# Fitting a helical minibinder to a TetR/AcrR family regulator

A protein surface that mixes tyrosine rings, charged side chains and exposed backbone poses a difficult chemical problem. Covering its nonpolar parts is usually favorable, but any polar group buried along the way gives up water and needs a new partner. Here such a surface belongs to a TetR/AcrR family transcriptional regulator from Deinococcus, and a 68-residue minibinder meets it with two helices and an N-terminal loop.

Target sequence: MRSKRTQIITAALRRFRTFGVCGTTLQDVAEASQVPLGNLYYYFKTRDDLVLAVLEECERELTLLLTRLAPLPPTAWLAGYFEWLLADPEVAVQLGCPFGALATELRALGHPAAPRAADIVHTYLRAVRTHAESLNLPAGTGDDVFLTVQGAYVVSRVSGDAALFRASIERLRIRTLGA

Starting binder: DDDDLDDEEIRAHNRKNLKEQKAALKELIRELAEALADGDASEAEIRRLQYEISSVQDDIAGLTKYLA

Co-folded model of the target and the binder:
């Protein structure tokens, strides 16, 4: 059984991805995590402390993905990346990009954590760019891969259409890897 | 870790937290008033202060409900 602190962070991340930071209270998180509100405030003094902990979890998840793919040569790296994207299109459509989830909202709010959220997105972009640009493809292909993935998240989420997400990623894989 | 938490310890922690958040709110309101009076404050700084005030108010409400 996971610790209470971990249960709270997991519930908060899902709530923030679904409803936004502004759309989520610590009462909502307490209910979703099944941790009493008083205990929640014991673990996280303020909502902003919880926001930072959620961003740390996003960083950890990105690091885990990039570490798993790191030993692979560029073609296999990208194949593994596309397989990761295709693992659960329903979740992708419901929750959007797991690593960029909070960045736009925090920037709009002027939140002190906004630069940290932006760094997560930039780290992710650089990893995709570097490996795609190792493939002897036209200049700008690395950024096009990343931007297509982000567009697929946005449009598929707006439409509630997991098949659109899946098809977009499958076409991108063929374009990128020569299938 | 949660198995060792005492209700009295949690309540004492949260009473202290509530006191700290009320003090933080008072300071944030003063900072916003100064920023609005100051011709040099940016719109981004004002939005940040407004967000922080709203966030602290939510925490005060949650802690007050718990301690009631």
């Amino acid at each position: 059984m996971r610790s209470k602190r971990t249960q709270i962070i997991t519930a908060a991340l899902r709530r923030f991805r679904t409803f936004g930071v502004c759309g989520t209270t610590l009462q909502d998180v307490a209910e979703a995590s099944q941790v009493p509100l008083g205990n929640l405030y014991y673990y996280f003094k303020t909502r902003d402390d919880l926001v930072l902990a959620v961003l740390e979890e996003c960083e950890r998840e990105l690091t885990l993905l990039l570490t798993r793919l790191a030993p692979l040569p560029p073609t296999a790296w990208l194949a593994g990346y596309f397989e990761w994207l295709l693992a659960d299109p329903e979740v992708a459509v419901q929750l959007g990009c797991p690593f960029g989830a909070l960045a736009t909202e925090l920037r709009a709010l002027g939140h002190p954590a906004a630069p940290r959220a932006a760094d997560i997105v930039h780290t992710y972009l650089r990893a995709v760019r570097t490996h795609a640009e190792s493939l002897n493809l036209p200049a700008g292909t690395g950024d096009d891969v990343f931007l297509t993935v982000q567009g697929a998240y946005v449009v598929s989420r707006v439409s509630g259409d997991a098949a659109l997400f899946r098809a977009s990623i499958e076409r991108l894989r063929i374009r990128t890897l020569g299938a | 870790d949660d198995d060792d938490l005492d209700d009295e310890e949690i309540r004492a922690h949260n009473r202290k937290n509530l006191k700290e958040q009320k003090a933080a709110l008072k300071e944030l309101i003063r900072e916003l008033a100064e920023a609005l009076a100051d011709g040099d404050a940016s719109e981004a700084e004002i939005r940040r202060l407004q967000y922080e005030i709203s966030s602290v108010q939510d925490d005060i409400a949650g802690l007050t409900k718990y301690l009631a």

All structures and binding effects described here come from computation, and none has been measured. Each mutant is made from the baseline, meaning the best design so far, and is compared with it. Mutations are always in the binder.

## Helix 1 and the target's tyrosines

The first mutant combines I10->F and N17->W in helix 1. I10 rests on target G38 and Y42, while N17 lies against target K45 and hydrogen-bonds to its backbone. The pair is predicted to bind far worse. The binder cannot be placed reliably, so its new contacts are unknown, though either ring may be too bulky.

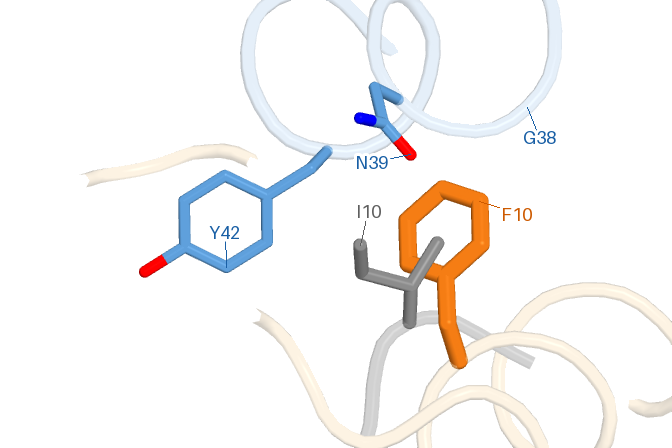
I10->F beside target G38, N39 and Y42, with the old side chain in gray, the new one in orange and target residues in blue. Only one of the repeated predictions is pictured each time, with dashes for its possible hydrogen bonds; some don't hold up in repeat predictions, and the text doesn't count them.

Next come H13->W, N14->V, D59->Q and L63->S. H13 touches target Y42, and N14 hydrogen-bonds to the target G38 backbone. In helix 2, D59 hydrogen-bonds to target Y41 and the target R47 backbone, while L63 leans on the same tyrosine. The calculation strongly disfavors this mutant. It yields no trustworthy arrangement of the complex, and no single mutation can be blamed.

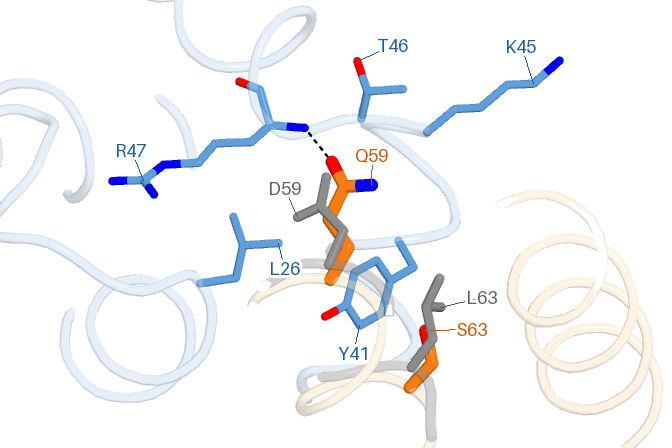
D59->Q and L63->S near target Y41, K45, T46 and R47.

D59->V alone replaces that hydrogen-bonding aspartate with a small nonpolar residue. Predicted binding is about the same, so the baseline keeps D59. Valine still touches target Y41, and binder S55 gains contact with target R47. Nonpolar packing, with no charge to strip of water, may compensate for the lost hydrogen bonds.

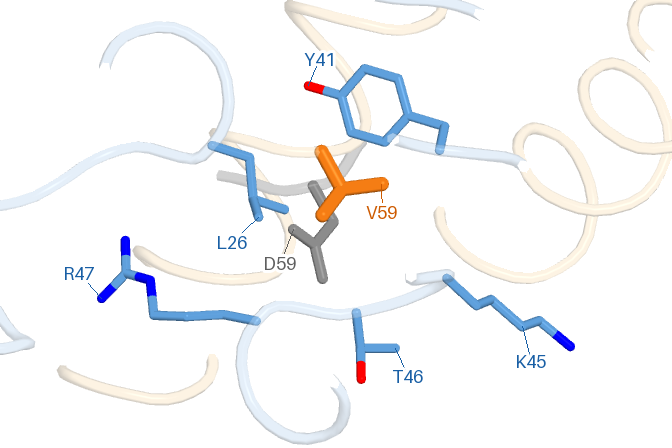
D59->V near target Y41, T46 and R47.

Earlier in helix 2, E52->H alters a residue that only grazes target P112. The calculation shows no preference, and E52 stays. Histidine does settle against the proline, a reminder that an added contact need not bring an advantage.

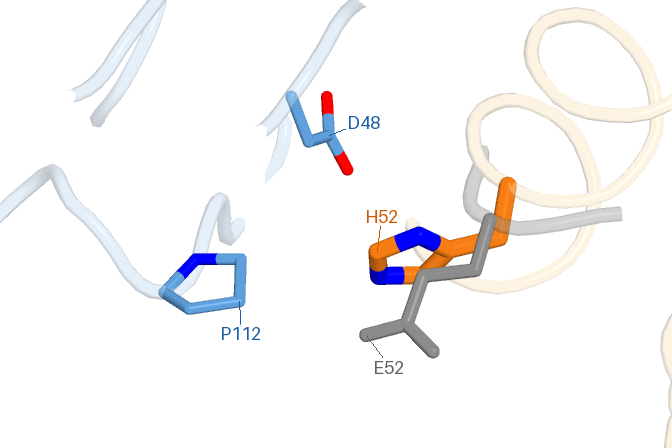
E52->H with target D48 and P112.

I10->T and H13->F change two helix 1 residues that lie on target Y42, with I10 also reaching target G38. Together they are predicted to diminish binding. F13 keeps the tyrosine contact, but T10 retains only the glycine. Binder D2 and R48 also lose packing against target Y43 and G110, respectively. Polar threonine may cover the ring poorly, although its effect is not isolated.

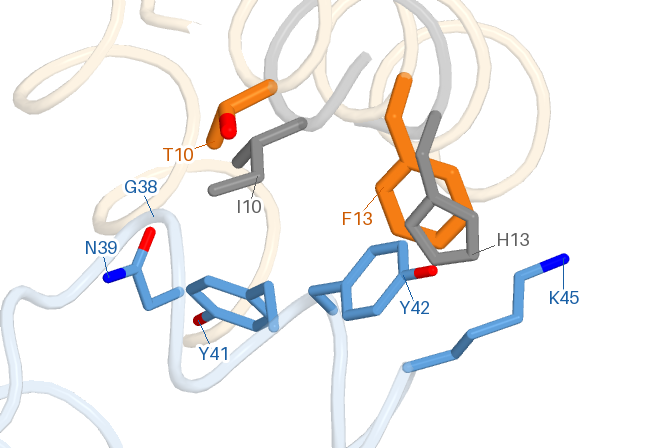
I10->T and H13->F around target G38, Y41, Y42 and K45.

## The target's G110 loop and the interface margins

R48->F replaces a helix 2 arginine that touches target G110. This mutation is predicted to boost binding and enters the baseline. F48 lies across target G110, H111 and P112, and its backbone hydrogen-bonds to that of target L109. Elsewhere, binder E9 gains a hydrogen bond to target Y42. A flat ring probably fits this loop better than a flexible, charged chain. The backbone bond uses no side-chain atoms, so the ring can encourage it only indirectly.

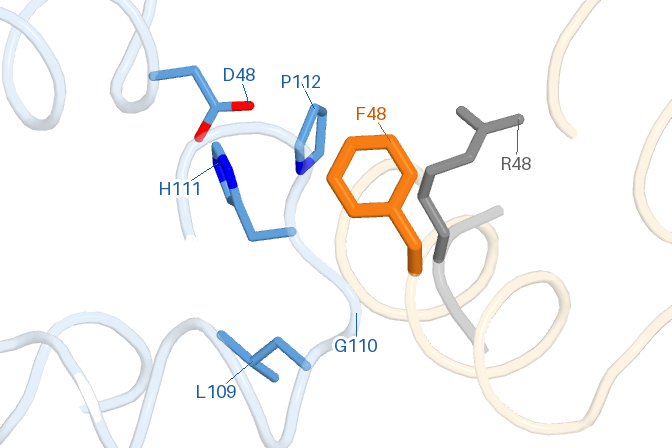
R48->F with target L109, G110, H111 and P112.

I10->V trims a carbon from a residue that, in the new baseline, rests on target G38. Predicted binding hardly moves, and I10 is retained. V10 touches target G38 and Y42, while binder L5 picks up target N39. Valine resembles threonine in shape but lacks its hydroxyl, and it appears to be an adequate substitute for isoleucine here.

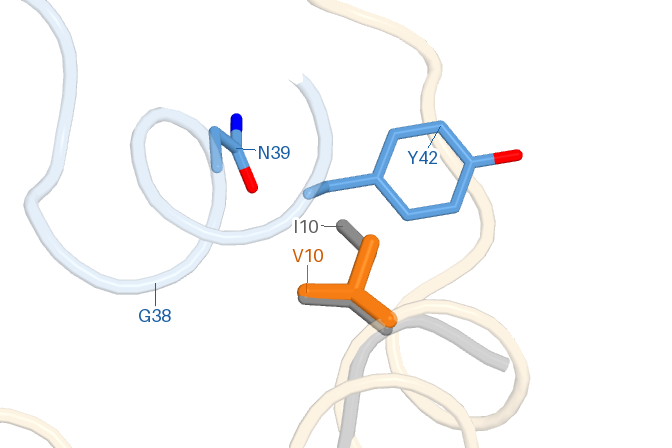
I10->V beside target G38, N39 and Y42.

D2->K and Y66->H sit at opposite ends of the binder. D2, in the loop, touches and hydrogen-bonds to target Y43, and Y66 covers target G38 from the end of helix 2. The mutant is neither favored nor disfavored by the calculation and is not carried forward. H66 stays on the glycine, while K2 finds no lasting partner, suggesting that the loop contact contributes little.

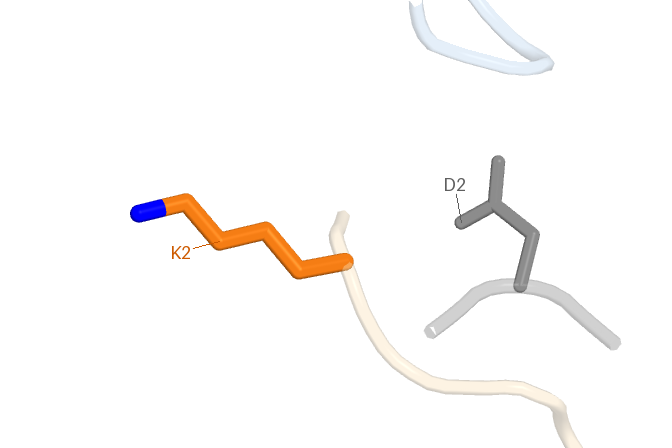
D2->K with the old binder overlaid on the new pose and no target residue near enough to draw.

Q57->R adds a positive charge to helix 2 where glutamine makes no persistent contact with the target. Binding is predicted to stay much the same, and the baseline stands. Arginine finds no steady partner either, probably because this position faces solvent.

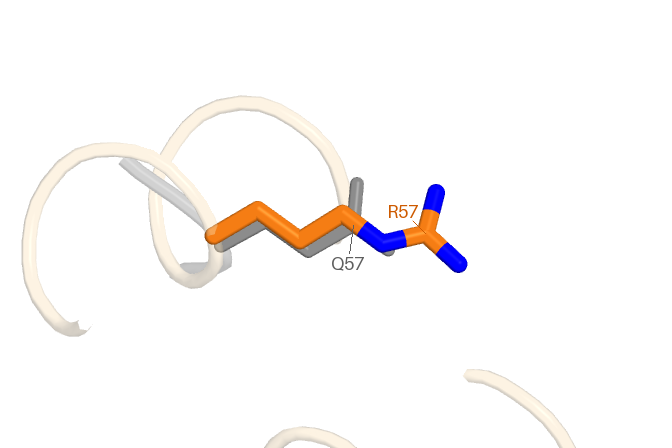
Q57->R, with no target residue within drawing range.

## Helix 2 against target L37, Y41 and R47

N14->S shortens the residue that hydrogen-bonds to the target G38 backbone, and Y66->V replaces the ring lying on that glycine. Predicted to bind better, this mutant becomes the baseline. V66 reaches target L37 as well as G38, whereas S14 has no steady contact and binder E9 loses its bond to target Y42. The new nonpolar packing is a plausible source of the gain, but neither mutation is tested alone.

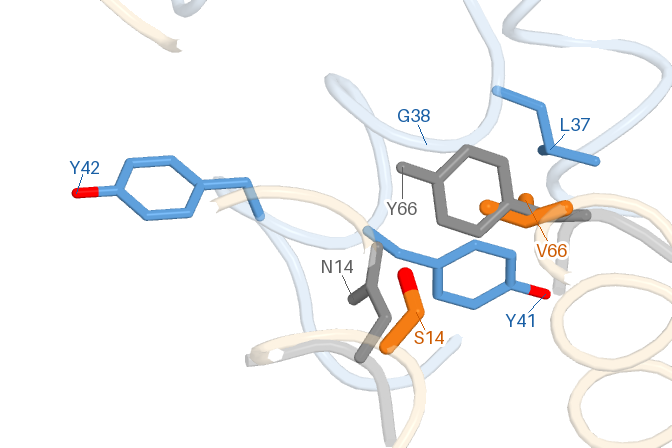
Y66->V and N14->S with target L37, G38, Y41 and Y42.

The next mutant combines the reversal S14->N with D58->E, D59->V and G62->D. S14 lacks a partner, and D58 touches target T25 and forms a salt bridge with target R47. D59 contacts target Y41, T46 and the R47 backbone, while G62 only brushes target L37 and Y41. The set is favored by the calculation, and all four mutations are carried forward.

N14 recovers its bond to target G38. The longer E58 keeps the salt bridge while touching target L26 and hydrogen-bonding to its backbone. V59 rests on target Y41, and D62 lies against target L37 and Y41, hydrogen-bonding to the tyrosine. Binder Y51 and S55 gain packing against target R47, although S55 loses its hydrogen bond there. Because D59->V alone is neutral in the starting design, the gain probably involves its companions. For instance, D62 may take over the polar role that position 59 gives up.

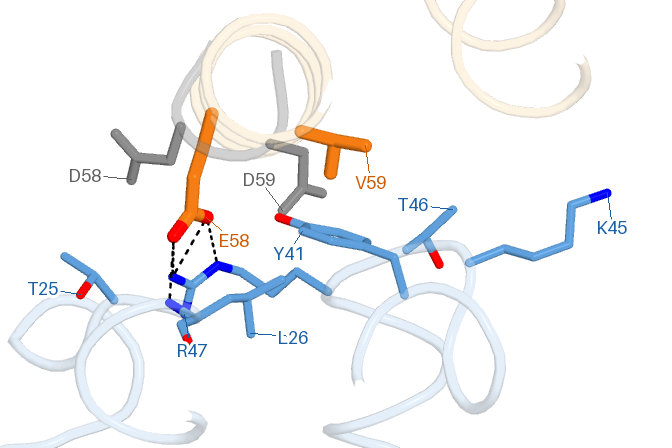
D59->V and D58->E among target T25, L26, Y41 and R47.

## Around target D48 and the binder's N-terminal loop

F48->Y adds a hydroxyl to the ring spanning target G110, H111 and P112. The calculation finds little difference, so F48 remains. Tyrosine preserves the loop contacts and the backbone bond to target L109, and it adds a hydrogen bond to target D48. That bond may merely repay the cost of taking both groups away from water.

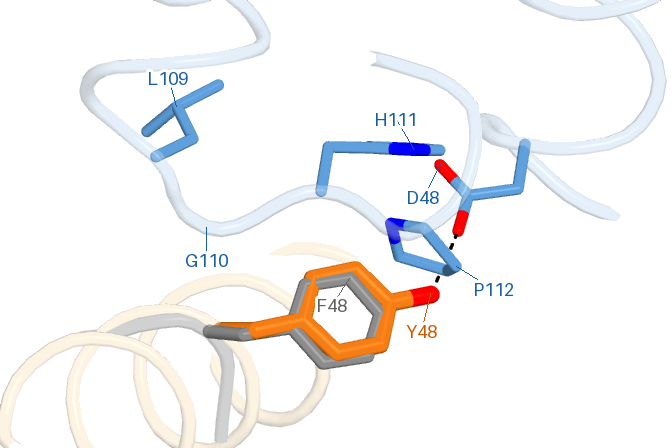
F48->Y with target D48 and L109 through P112.

D2->E lengthens the loop residue that touches target Y43. Predicted binding is essentially unchanged, as is the baseline. E2 holds no steady contact, and binder I10 loses touch with target N39. As with lysine at this position, the contact with target Y43 looks dispensable.

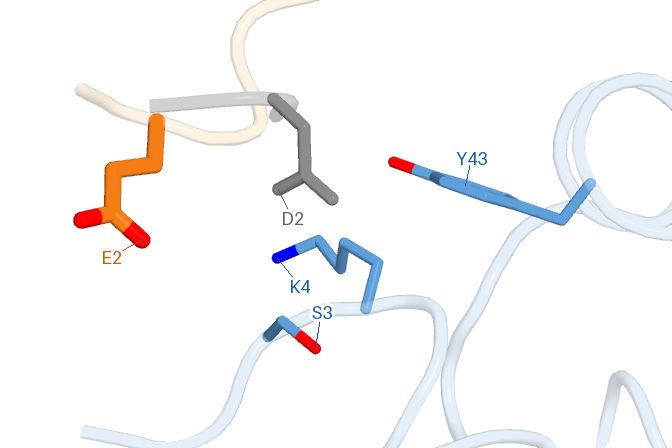
D2->E near target S3, K4 and Y43.

Y51->L, S55->A, E58->Q and V59->A run along helix 2. Y51 sits among target C22, R47, L109 and H111 and hydrogen-bonds to target D48. S55 touches target R47, E58 links target L26 and R47, and V59 meets target Y41. This mutant is predicted to bind worse. L51 keeps only target L109, A55 disengages, and Q58 merely skims target Y41, which A59 still touches. Binder F48 also loses its backbone bond. The lost salt bridge and tyrosine contacts are likely causes, but their shares cannot be separated.

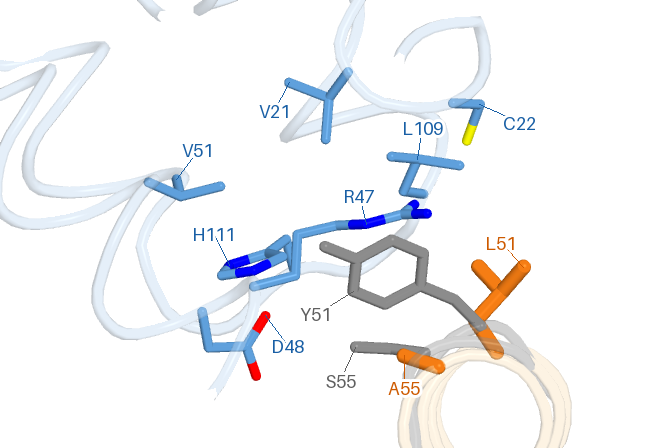
Y51->L and S55->A with target C22, R47, D48, L109 and H111.

## Both helices around target Y41, Y42 and K45

Q21->M, R47->T, V59->Y and L63->F arrive together. Q21, in helix 1, just reaches target K45 and T46, while the binder's own R47 hydrogen-bonds to the target A108 backbone. V59 and L63 both rest on target Y41. The combination is predicted to diminish binding sharply. M21 touches target K45, T47 touches target L109, and both new rings meet target Y41, with Y59 also reaching the lysine. However, binder H13 loses its packing on target K45, and binder N17 loses its bond to that residue's backbone. The added bulk may push helix 1 out of place.

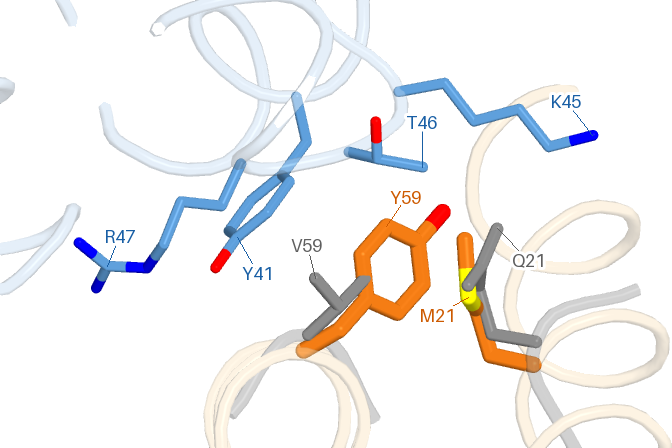
V59->Y and Q21->M beside target Y41, K45, T46 and R47.

N17->H changes the residue bonded to the target K45 backbone, and V59->D restores aspartate where valine touches target Y41. The pair is disfavored by the calculation. H17 preserves the backbone bond, D59 hydrogen-bonds to target Y41, and binder E58 shifts its packing from target L26 to T25. These contacts do not clearly explain the result. One possibility is repulsion, since D59 now sits between binder E58 and the D62 that the starting design lacks.

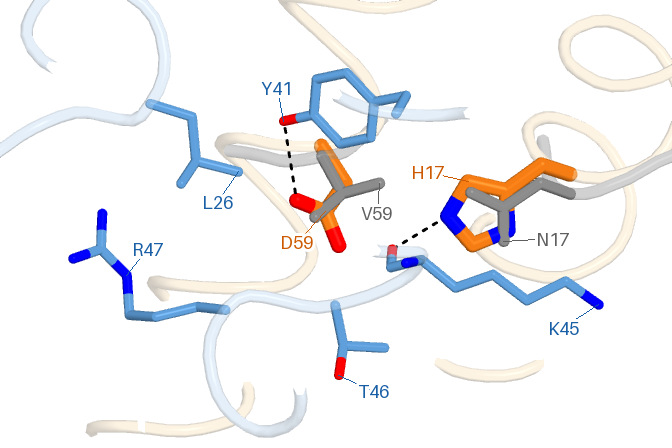
V59->D and N17->H near target L26, Y41, K45 and R47.

Another mutant carries E9->I, I10->R, E52->A and L63->I. E9 grazes target Y42, I10 lies on target N39 and Y42, E52 sits near the like charge of target D48, and L63 contacts target Y41. It is predicted to bind much worse. There is no dependable model from which to read contacts. Arginine may be costly at a position used for nonpolar packing, but the other mutations could contribute.

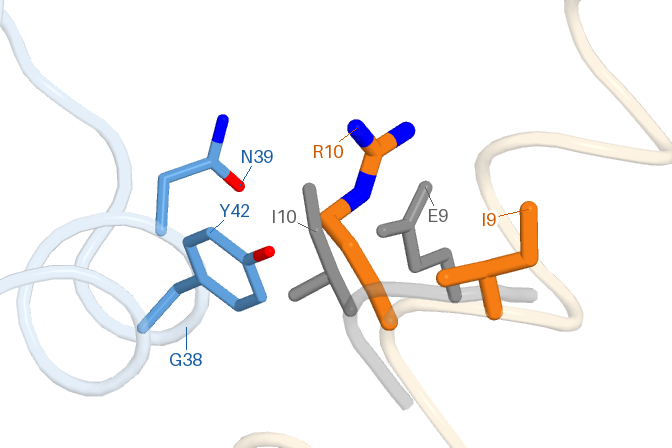
I10->R and E9->I, overlaid on the earlier design's pose, with target G38, N39 and Y42.

E58->S shortens the link to target L26 and R47, while L63->F enlarges a side chain resting on target Y41. The calculation heavily disfavors the pair. S58 has no lasting contact, and although F63 still meets the tyrosine, binder I10 loses target N39 and Y42 and binder H13 loses target K45. Both the missing salt bridge and crowding by the ring may matter.

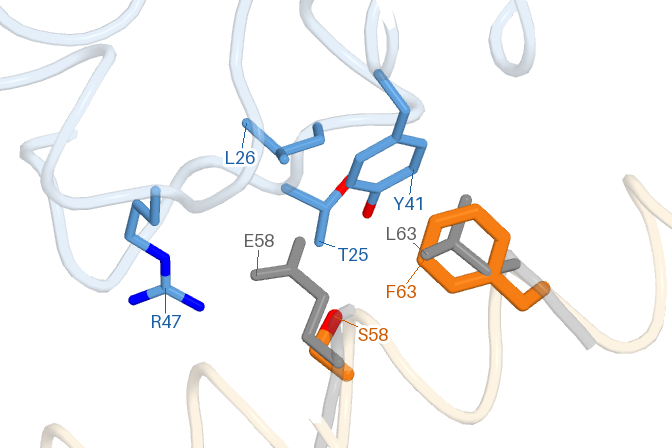
E58->S and L63->F with target T25, L26, Y41 and R47.

## The whole interface

The best design overall is the baseline established by S14->N, D58->E, D59->V and G62->D. With position 14 back to asparagine, it differs from the start by R48->F, D58->E, D59->V, G62->D and Y66->V. It is predicted to bind far better than the starting binder, and its interface is modelled with confidence.

Final binder: DDDDLDDEEIRAHNRKNLKEQKAALKELIRELAEALADGDASEAEIRFLQYEISSVQEVIADLTKVLA

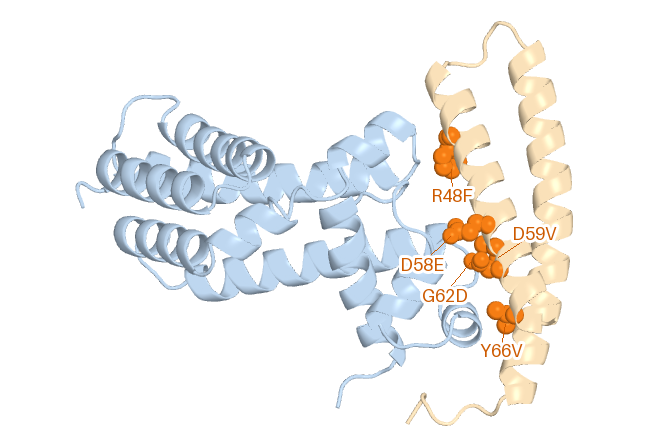
The whole final complex, with the target in pale blue, the binder in pale orange and side chains that differ from the start as orange spheres.

Against this target, the predictions favor an aromatic ring at binder position 48 to cover the target's G110 to P112 loop. Phenylalanine gives the only gain traced to a single mutation, and tyrosine does about as well. Further along helix 2, the evidence comes from combinations. It favors Y51 for both packing and a hydrogen bond to target D48, and E58 for reaching between target R47 and the target L26 backbone. Around target L37 and Y41, the preferred design has aliphatic V59, L63 and V66, with D62 as the tyrosine's polar partner.

On helix 1, the predictions favor isoleucine or valine at position 10 beside target Y42, and the best design retains H13, N14 and N17 to bond with exposed target backbone. Binder positions 2, 52 and 57 tolerate the single mutations tried. The changes to avoid, all seen in combination with others, are aromatic or polar residues at position 10, loss of Y51 or of the acid at 58, replacement of L63, and a large ring at 59 or an acid there alongside D62.